Engineer: A histidine sits among methionines and other nonpolar side chains at this site on our target, a plastocyanin-like domain-containing protein from Betaproteobacteria.

The target sequence, possibly one domain of the protein, is: MGQMRFLINGRTFRMDEIAFDVKRGAVEIWSISNPTLGMPHPMHIHGFSFQVLERIGSPPQVAATARFGQGRTVSDLGWKDTVLVWPGETVRVAIDFAHDYPGDQTYVFHCHNLEHEDGGMMINFRVQT

The starting 83-residue minibinder is: ERELVLQMQMESRARLDPDGTLRDLDSDTTVRFPAGADAADVIDAAGEFRFTIRRDPDDPRVLHSVARDRATGGRELVRFTLV

Here is the predicted structure of the unmutated complex.
Amino acid sequence: MGQMRFLINGRTFRMDEIAFDVKRGAVEIWSISNPTLGMPHPMHIHGFSFQVLERIGSPPQVAATARFGQGRTVSDLGWKDTVLVWPGETVRVAIDFAHDYPGDQTYVFHCHNLEHEDGGMMINFRVQT
Amino acid sequence: ERELVLQMQMESRARLDPDGTLRDLDSDTTVRFPAGADAADVIDAAGEFRFTIRRDPDDPRVLHSVARDRATGGRELVRFTLV
């Protein structure tokens, strides 16, 4: 049996790598895509909450329950720190990067499936003052 | 707006014989990959799914199996390491 690699933007997690910087206090839109066949990824952000703006390309079983505009389901409503991204789907989220800590801080974004996280579906990002 | 693309890639050990047979040692299957080729197209046994095996441009011991997916123009399925 082969081994599975897990990637975000073509890279597996490295502890000494910052994937990108975000400005403290900014509101960013992240488009999270799962073009991979076979399985959903519950994506989790540390330190912040987001609102789901839109689901694009949802599988039929998800689309059939999307009753809240822009492809959103009831479970998408409100402030969240985790969102399930289905195969073939793009989920757009708005994240509020407000925090009170002084200086730059490093946070993680990762698949909340333990095997996928351990397999490298995780990034560090930095929130800059 | 920031884009985050989630991917899974299978890694397998493989052996490329001089006669152009690529053997996936972890699944015990074989495909044609002619000696000296940079890429070869393969249709699976069911005839429904097509993929391309491409040689890594920087590492001669690595081959990539890439799906011919209409939506993405190609998605890596397997990363072969030649042993």

Analyst: All the structures and binding effects we discuss are computed predictions, not measurements. The binder's first strand forms most of the interface, pairing its backbone with target strands and passing that histidine, H41.

Engineer: What happens with L to I at position 4 and T to V at position 72?

Analyst: Binder L4 nestles among target I8, F20, W30, I32 and F109, while T72 lies in a loop with no steady contact. The variant ranks worse than the start and has no reliable pose. Isoleucine's shape may fit poorly, but the loop substitution could also matter.

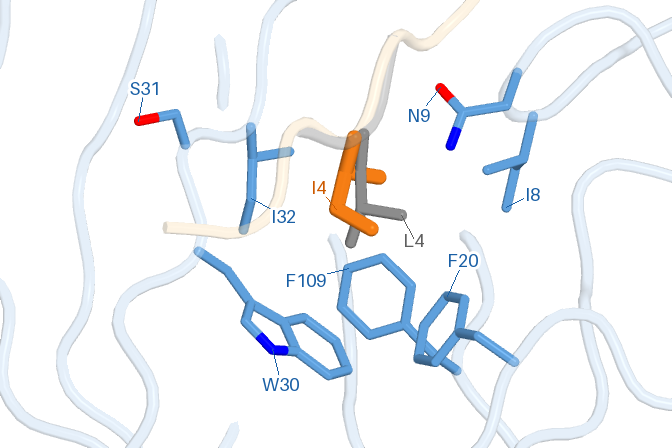
L to I at position 4, with the old side chain gray, the new one orange, and target residues including W30, I32 and F109 blue. In every panel, a dashed line is a polar contact in that particular model; the discussion ignores those that don't recur across predictions.

Engineer: And Q to L at position 7, with T to L at position 72?

Analyst: Binder Q7 touches target L7 and pairs with its backbone; T72 has no regular partner. Predicted binding is weaker, and the placement is uncertain. Both variants so far replace T72, so that loop may matter indirectly, though neither isolates it.

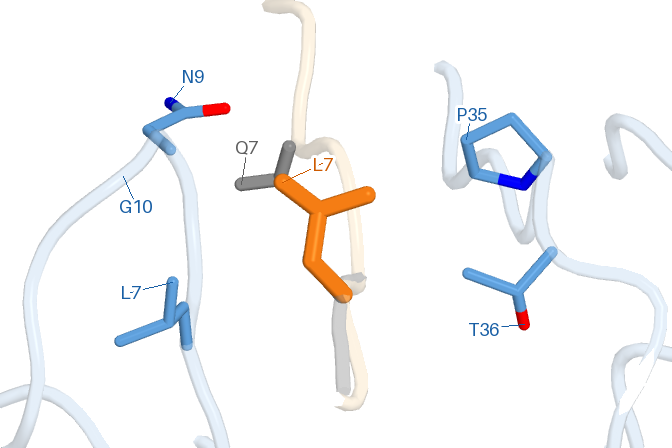
Q to L at position 7, near target L7, N9 and P35.

Engineer: What about L to Q at position 4 and E to Q at position 11?

Analyst: L4 occupies the hydrophobic patch, and binder E11 forms a salt bridge with target R5. This variant ranks far worse. There is no dependable pose, but burying a polar amide and removing a charge pair are both plausible costs.

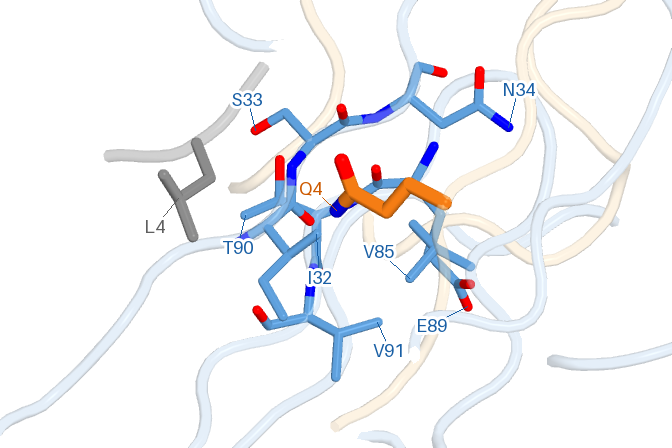
L to Q at position 4, overlaid on the earlier pose, with target I32, S33 and V85.

Engineer: How about R to I at position 2 and M to Y at position 8?

Analyst: Binder R2 lies against target F20 and W30, bonds to the D21 backbone and forms a salt bridge with E28. Binder M8 touches target M4, F6, M39 and H41. The ranking barely moves. Isoleucine keeps the aromatic contacts and strand pairing, while tyrosine trades target H41 for T36. The salt bridge may be dispensable, unless the substitutions offset each other.

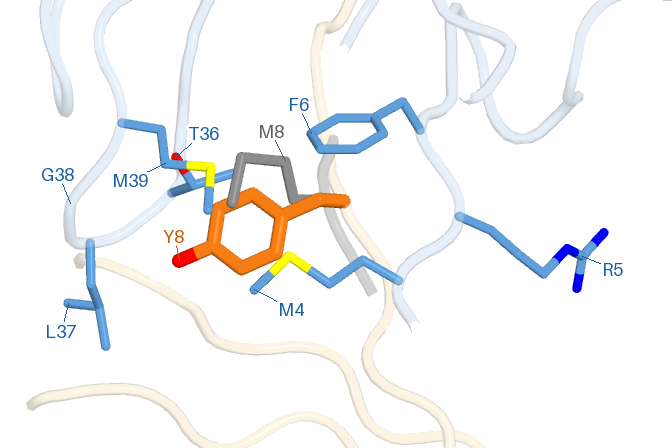
M to Y at position 8, near target M4, F6, T36 and M39.

Engineer: Suppose M to Y at position 8 comes with R to K at position 75?

Analyst: M8 sits by target H41, and R75, on the binder's seventh strand, hydrogen-bonds to the backbone of target P35. Predicted binding is about the same. Tyrosine now bonds to the backbone of target L37, which lysine only grazes, so a gained bond may balance a lost one.

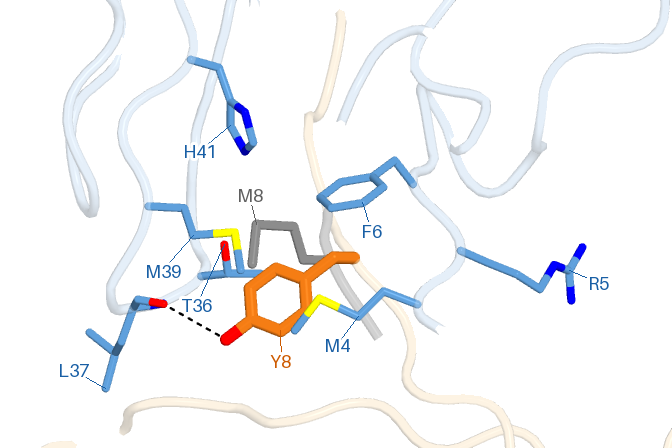
M to Y at position 8, with target F6, L37, M39 and H41.

Engineer: What of Q to R at position 9 and E to D at position 11?

Analyst: Both original residues engage target R5, Q9 through hydrogen bonds and E11 through its salt bridge. The pair ranks worse, without a trustworthy pose. The new arginine may repel target R5, and the shorter aspartate may not reach its charge.

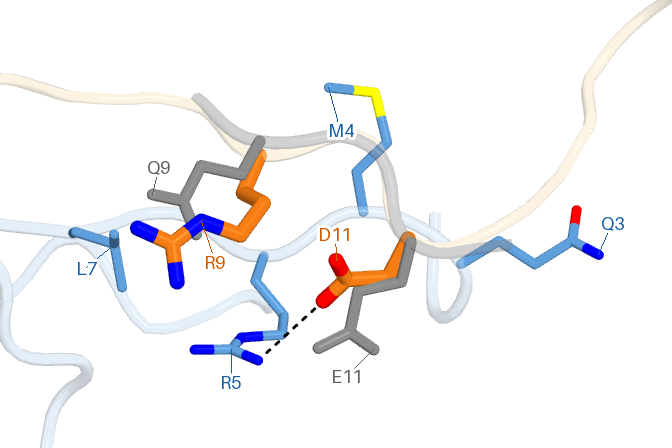
Q to R at position 9 and E to D at position 11, near target Q3, R5 and L7.

Engineer: And L to F at position 6, with E to D at position 11?

Analyst: Binder L6 sits in a pocket that includes target I8, I32, H41, M43 and M121, while E11 pairs with target R5. The variant is predicted to bind far more weakly. Its contacts are unresolved, but a phenyl ring could overcrowd that pocket.

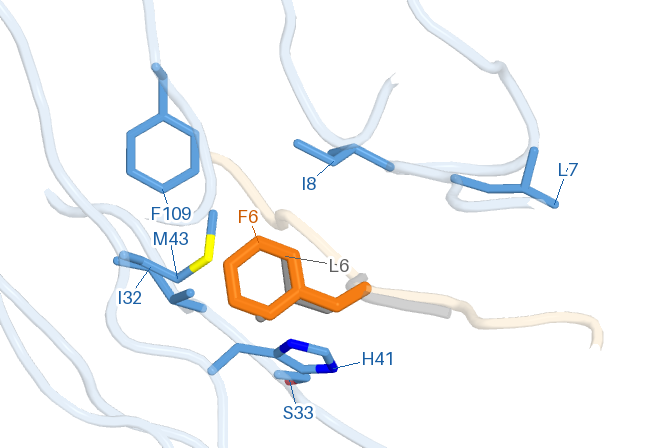
L to F at position 6, among target I8, I32, H41 and M43.

Engineer: What do Q to W at position 7 and R to F at position 75 do?

Analyst: Q7 rests on target L7, and R75 bonds to target P35. The result is roughly level with the start. Both rings reach target P35 and T36, and binder F75 pairs with the backbone of target L37. These added contacts bring no evident gain, perhaps because that loop is exposed.

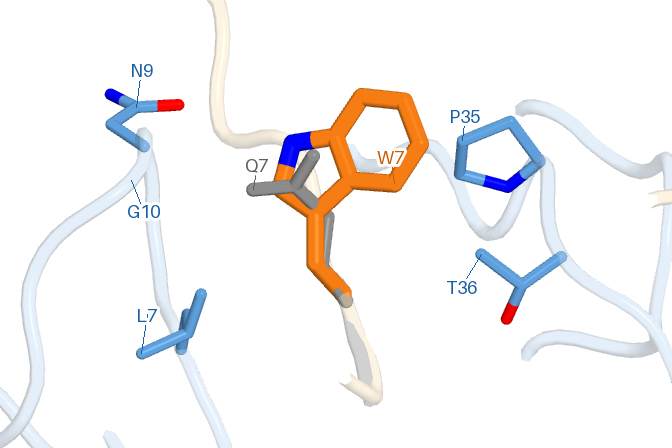
Q to W at position 7, beside target L7, P35 and T36.

Engineer: How does L to Y at position 4 fare with L to I at position 6?

Analyst: These leucines fill neighboring hydrophobic spaces, both touching target I8 and I32. Replacing them this way ranks far worse and leaves the pose uncertain. Tyrosine may be too bulky, isoleucine may branch too near the backbone for its pocket, or both.

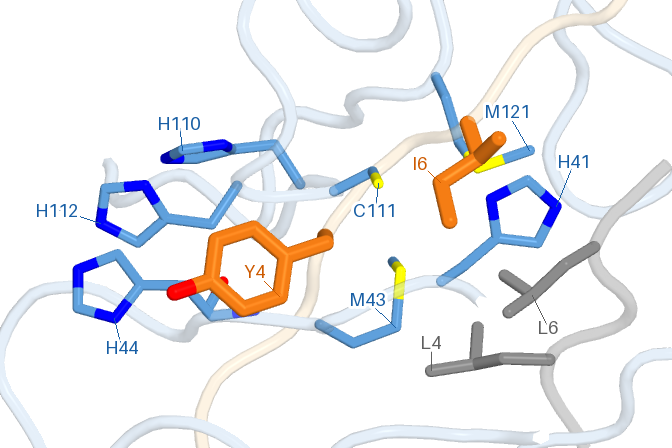
L to Y at position 4 and L to I at position 6, overlaid on the earlier pose, with target H41, M43 and M121.

Engineer: And M to I at position 8 with E to V at position 11?

Analyst: M8 lies among target M4, F6, M39 and H41, and E11 faces target R5. This variant is predicted to bind more weakly, with no clear placement. Valine cannot form the salt bridge and isoleucine may fit awkwardly, but their effects cannot be separated.

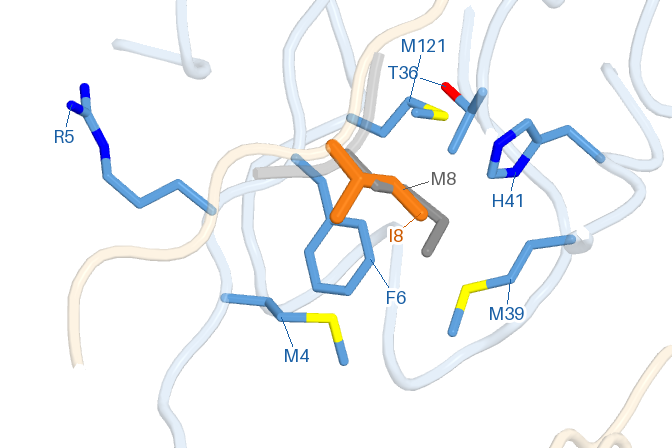
M to I at position 8, near target F6, M39 and H41.

Engineer: What about L to V at position 4 and R to L at position 75?

Analyst: L4 contacts the patch around target W30, and R75 bonds to the backbone of target P35. The variant ranks better and becomes the running best, so both substitutions carry forward. Binder V4 keeps target W30, I32 and F109 while giving up I8 and F20. Binder L75 rests on target P35 and pairs with its backbone. A smaller nonpolar residue may let the first strand settle, though position 75 could equally supply the gain.

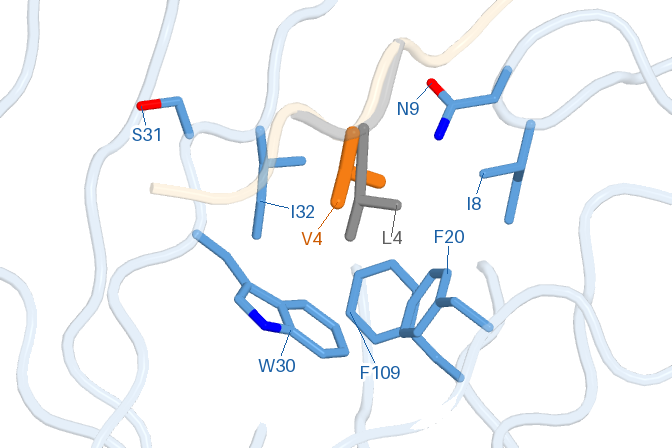
L to V at position 4, among target F20, W30, I32 and F109.

Engineer: From there, what about M to P at position 8 and L to E at position 75?

Analyst: M8 now touches target T36 as well as its earlier partners, and L75 holds target P35. There is little change in rank. Proline keeps those partners except target H41, while glutamate makes no lasting contact. The contacts do not explain why these losses are tolerated.

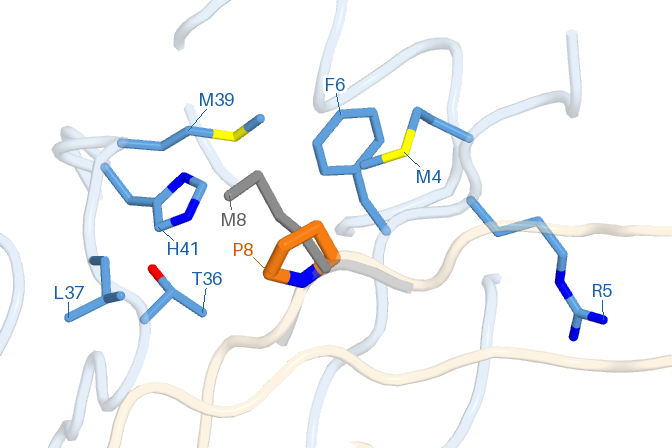
M to P at position 8, near target M4, F6, T36 and M39.

Engineer: And E to D at position 11 with L to F at position 75?

Analyst: E11 has its salt bridge to target R5, and L75 leans on target P35. Predicted binding stays close to the running best. Aspartate loses the bridge but keeps its backbone bond to target Q3; phenylalanine adds target T36 and L37. Compensation is possible, but this suggests that the substitutions at positions 6 and 9 drove the earlier losses with aspartate.

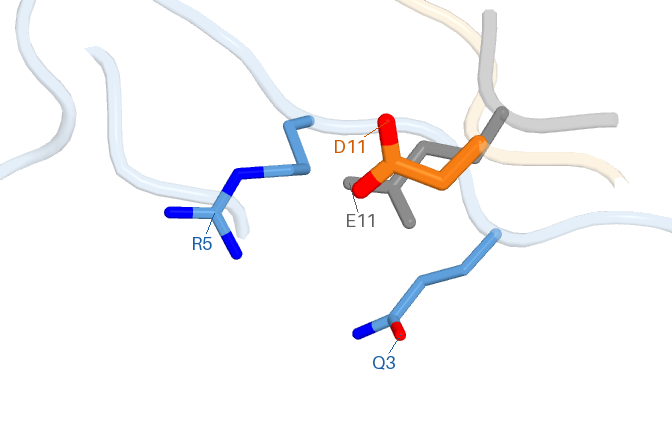
E to D at position 11, beside target Q3 and R5.

Engineer: What comes of L to H at position 6 and M to Q at position 8?

Analyst: Both original side chains touch target H41, with L6 also reaching target M43, V85 and M121. The variant ranks far worse and yields no credible pose. Position 8 has accepted varied residues, so a polar ring in the leucine's pocket seems the likelier cause.

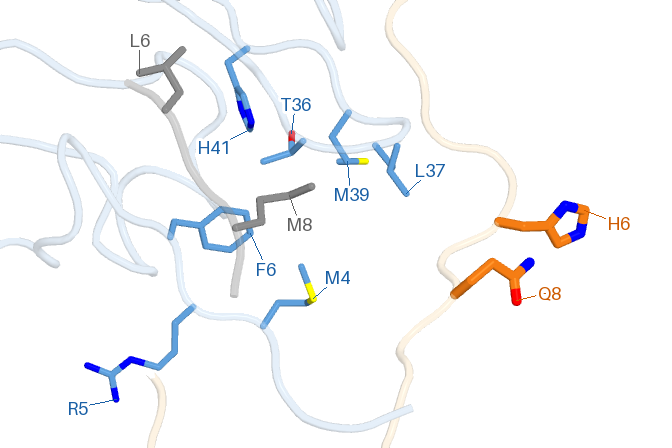
L to H at position 6 and M to Q at position 8, overlaid on the earlier pose, with target F6, M39 and H41.

Engineer: How about M to D at position 8 and Q to L at position 9?

Analyst: M8 contacts target M4, F6, T36, M39 and H41. Q9 touches target L7 and pairs with the backbone of target R5. This variant is predicted to bind more tightly and becomes the running best. Aspartate hydrogen-bonds to target H41 and the M39 backbone, while leucine lies against target R5 and L7. A short acceptor may suit the histidine, and leucine may cover the arginine's nonpolar stem, but neither effect is isolated.

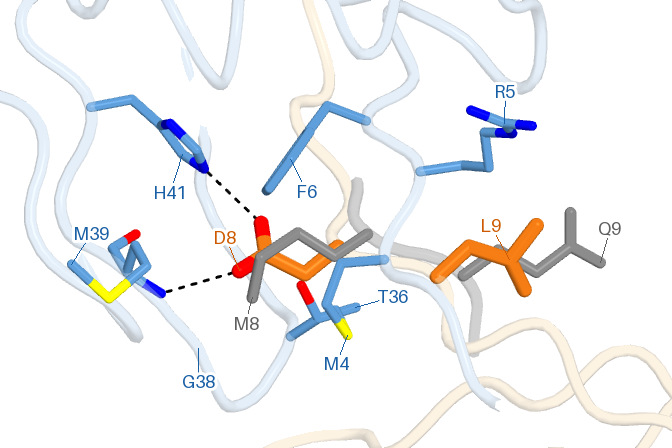
M to D at position 8 and Q to L at position 9, near target R5, M39 and H41.

Engineer: What about E to M at position 3 and L to Y at position 77?

Analyst: The backbone of binder E3 bonds to target N9, and L77, on the seventh strand, touches target T36. The variant ranks far worse. Methionine keeps that bond and adds target S31, but tyrosine has no steady contact, and binder D8 loses target M4. The larger ring may disturb nearby packing, although these changes hardly explain so large a drop.

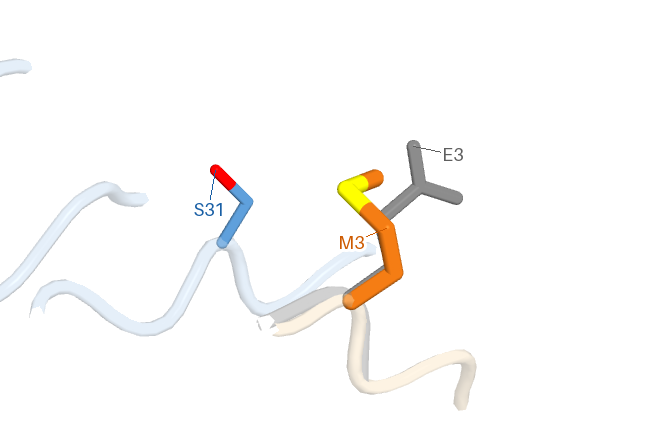
E to M at position 3, beside target S31.

Engineer: And L to Q at position 75 with E to L at position 76?

Analyst: L75 now touches target P35 and T36 and makes backbone bonds to P35 and L37. Binder E76 touches target L37. The pair ranks better and joins the running best. Glutamine keeps both backbone bonds, L76 meets target L37, and binder F49 now touches it too. More nonpolar surroundings for that target leucine may help, though either substitution could contribute.

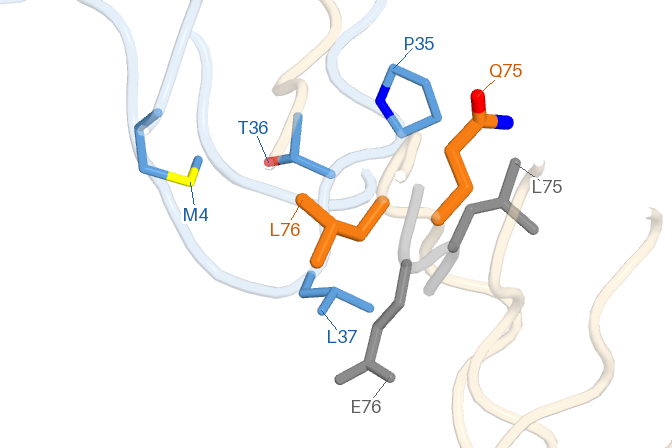
L to Q at position 75 and E to L at position 76, near target P35, T36 and L37.

Engineer: What happens with S to T at position 12 and T to V at position 29?

Analyst: Binder S12 only brushes target G2, and binder T29 sits in a loop without a steady partner. Predicted binding is far weaker. Neither new residue gains a contact, while binder Q7 loses its packing with target L7 and its bond to G10, and binder L76 loses target L37. An effect on the binder's fold is possible, but the local contacts offer no explanation.

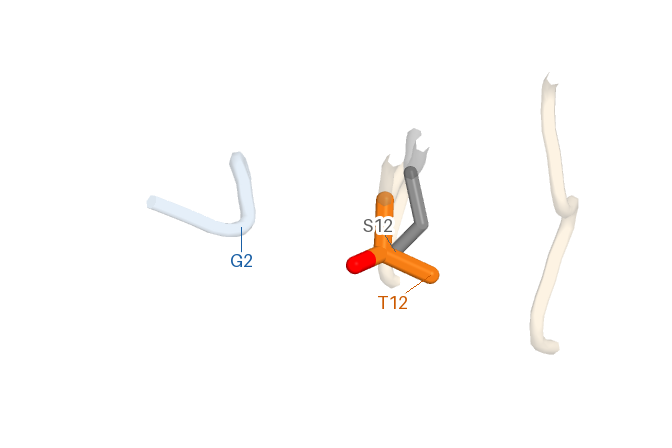
S to T at position 12, beside target G2.

Engineer: Which design comes out best overall?

Analyst: The one carrying V4, D8, L9, Q75 and L76. It ranks far better than the start, and its interface is predicted with confidence.

Its sequence is: EREVVLQDLMESRARLDPDGTLRDLDSDTTVRFPAGADAADVIDAAGEFRFTIRRDPDDPRVLHSVARDRATGGQLLVRFTLV

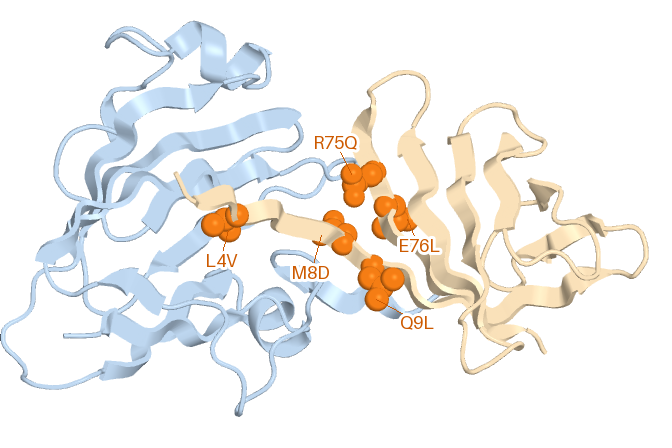
The final complex, with the target pale blue, the binder pale orange and side chains that differ from the start as orange spheres.

Engineer: So what does this target want from a binder?

Analyst: The predictions favor a strand that pairs with the target's backbone and presents compact nonpolar side chains: valine at position 4 against target W30, I32 and F109, and leucine at position 6 beside target M43 and M121. They favor aspartate at position 8, bonding to target H41, together with leucine at position 9 over target R5 and L7. Position 11 holds up as either acid. Along the target's P35 to L37 loop, binder position 75 accepts varied side chains, with glutamine there and leucine at position 76 ranking best.

They disfavor bulky or polar residues at positions 4 and 6, isoleucine at either, and positive charge at position 9. Variants altering binder positions 3 and 77, 12 and 29, or 72 also rank worse, so sparse contact does not make a position safe to change. Because every substitution comes paired with another, each single-position preference remains an inference.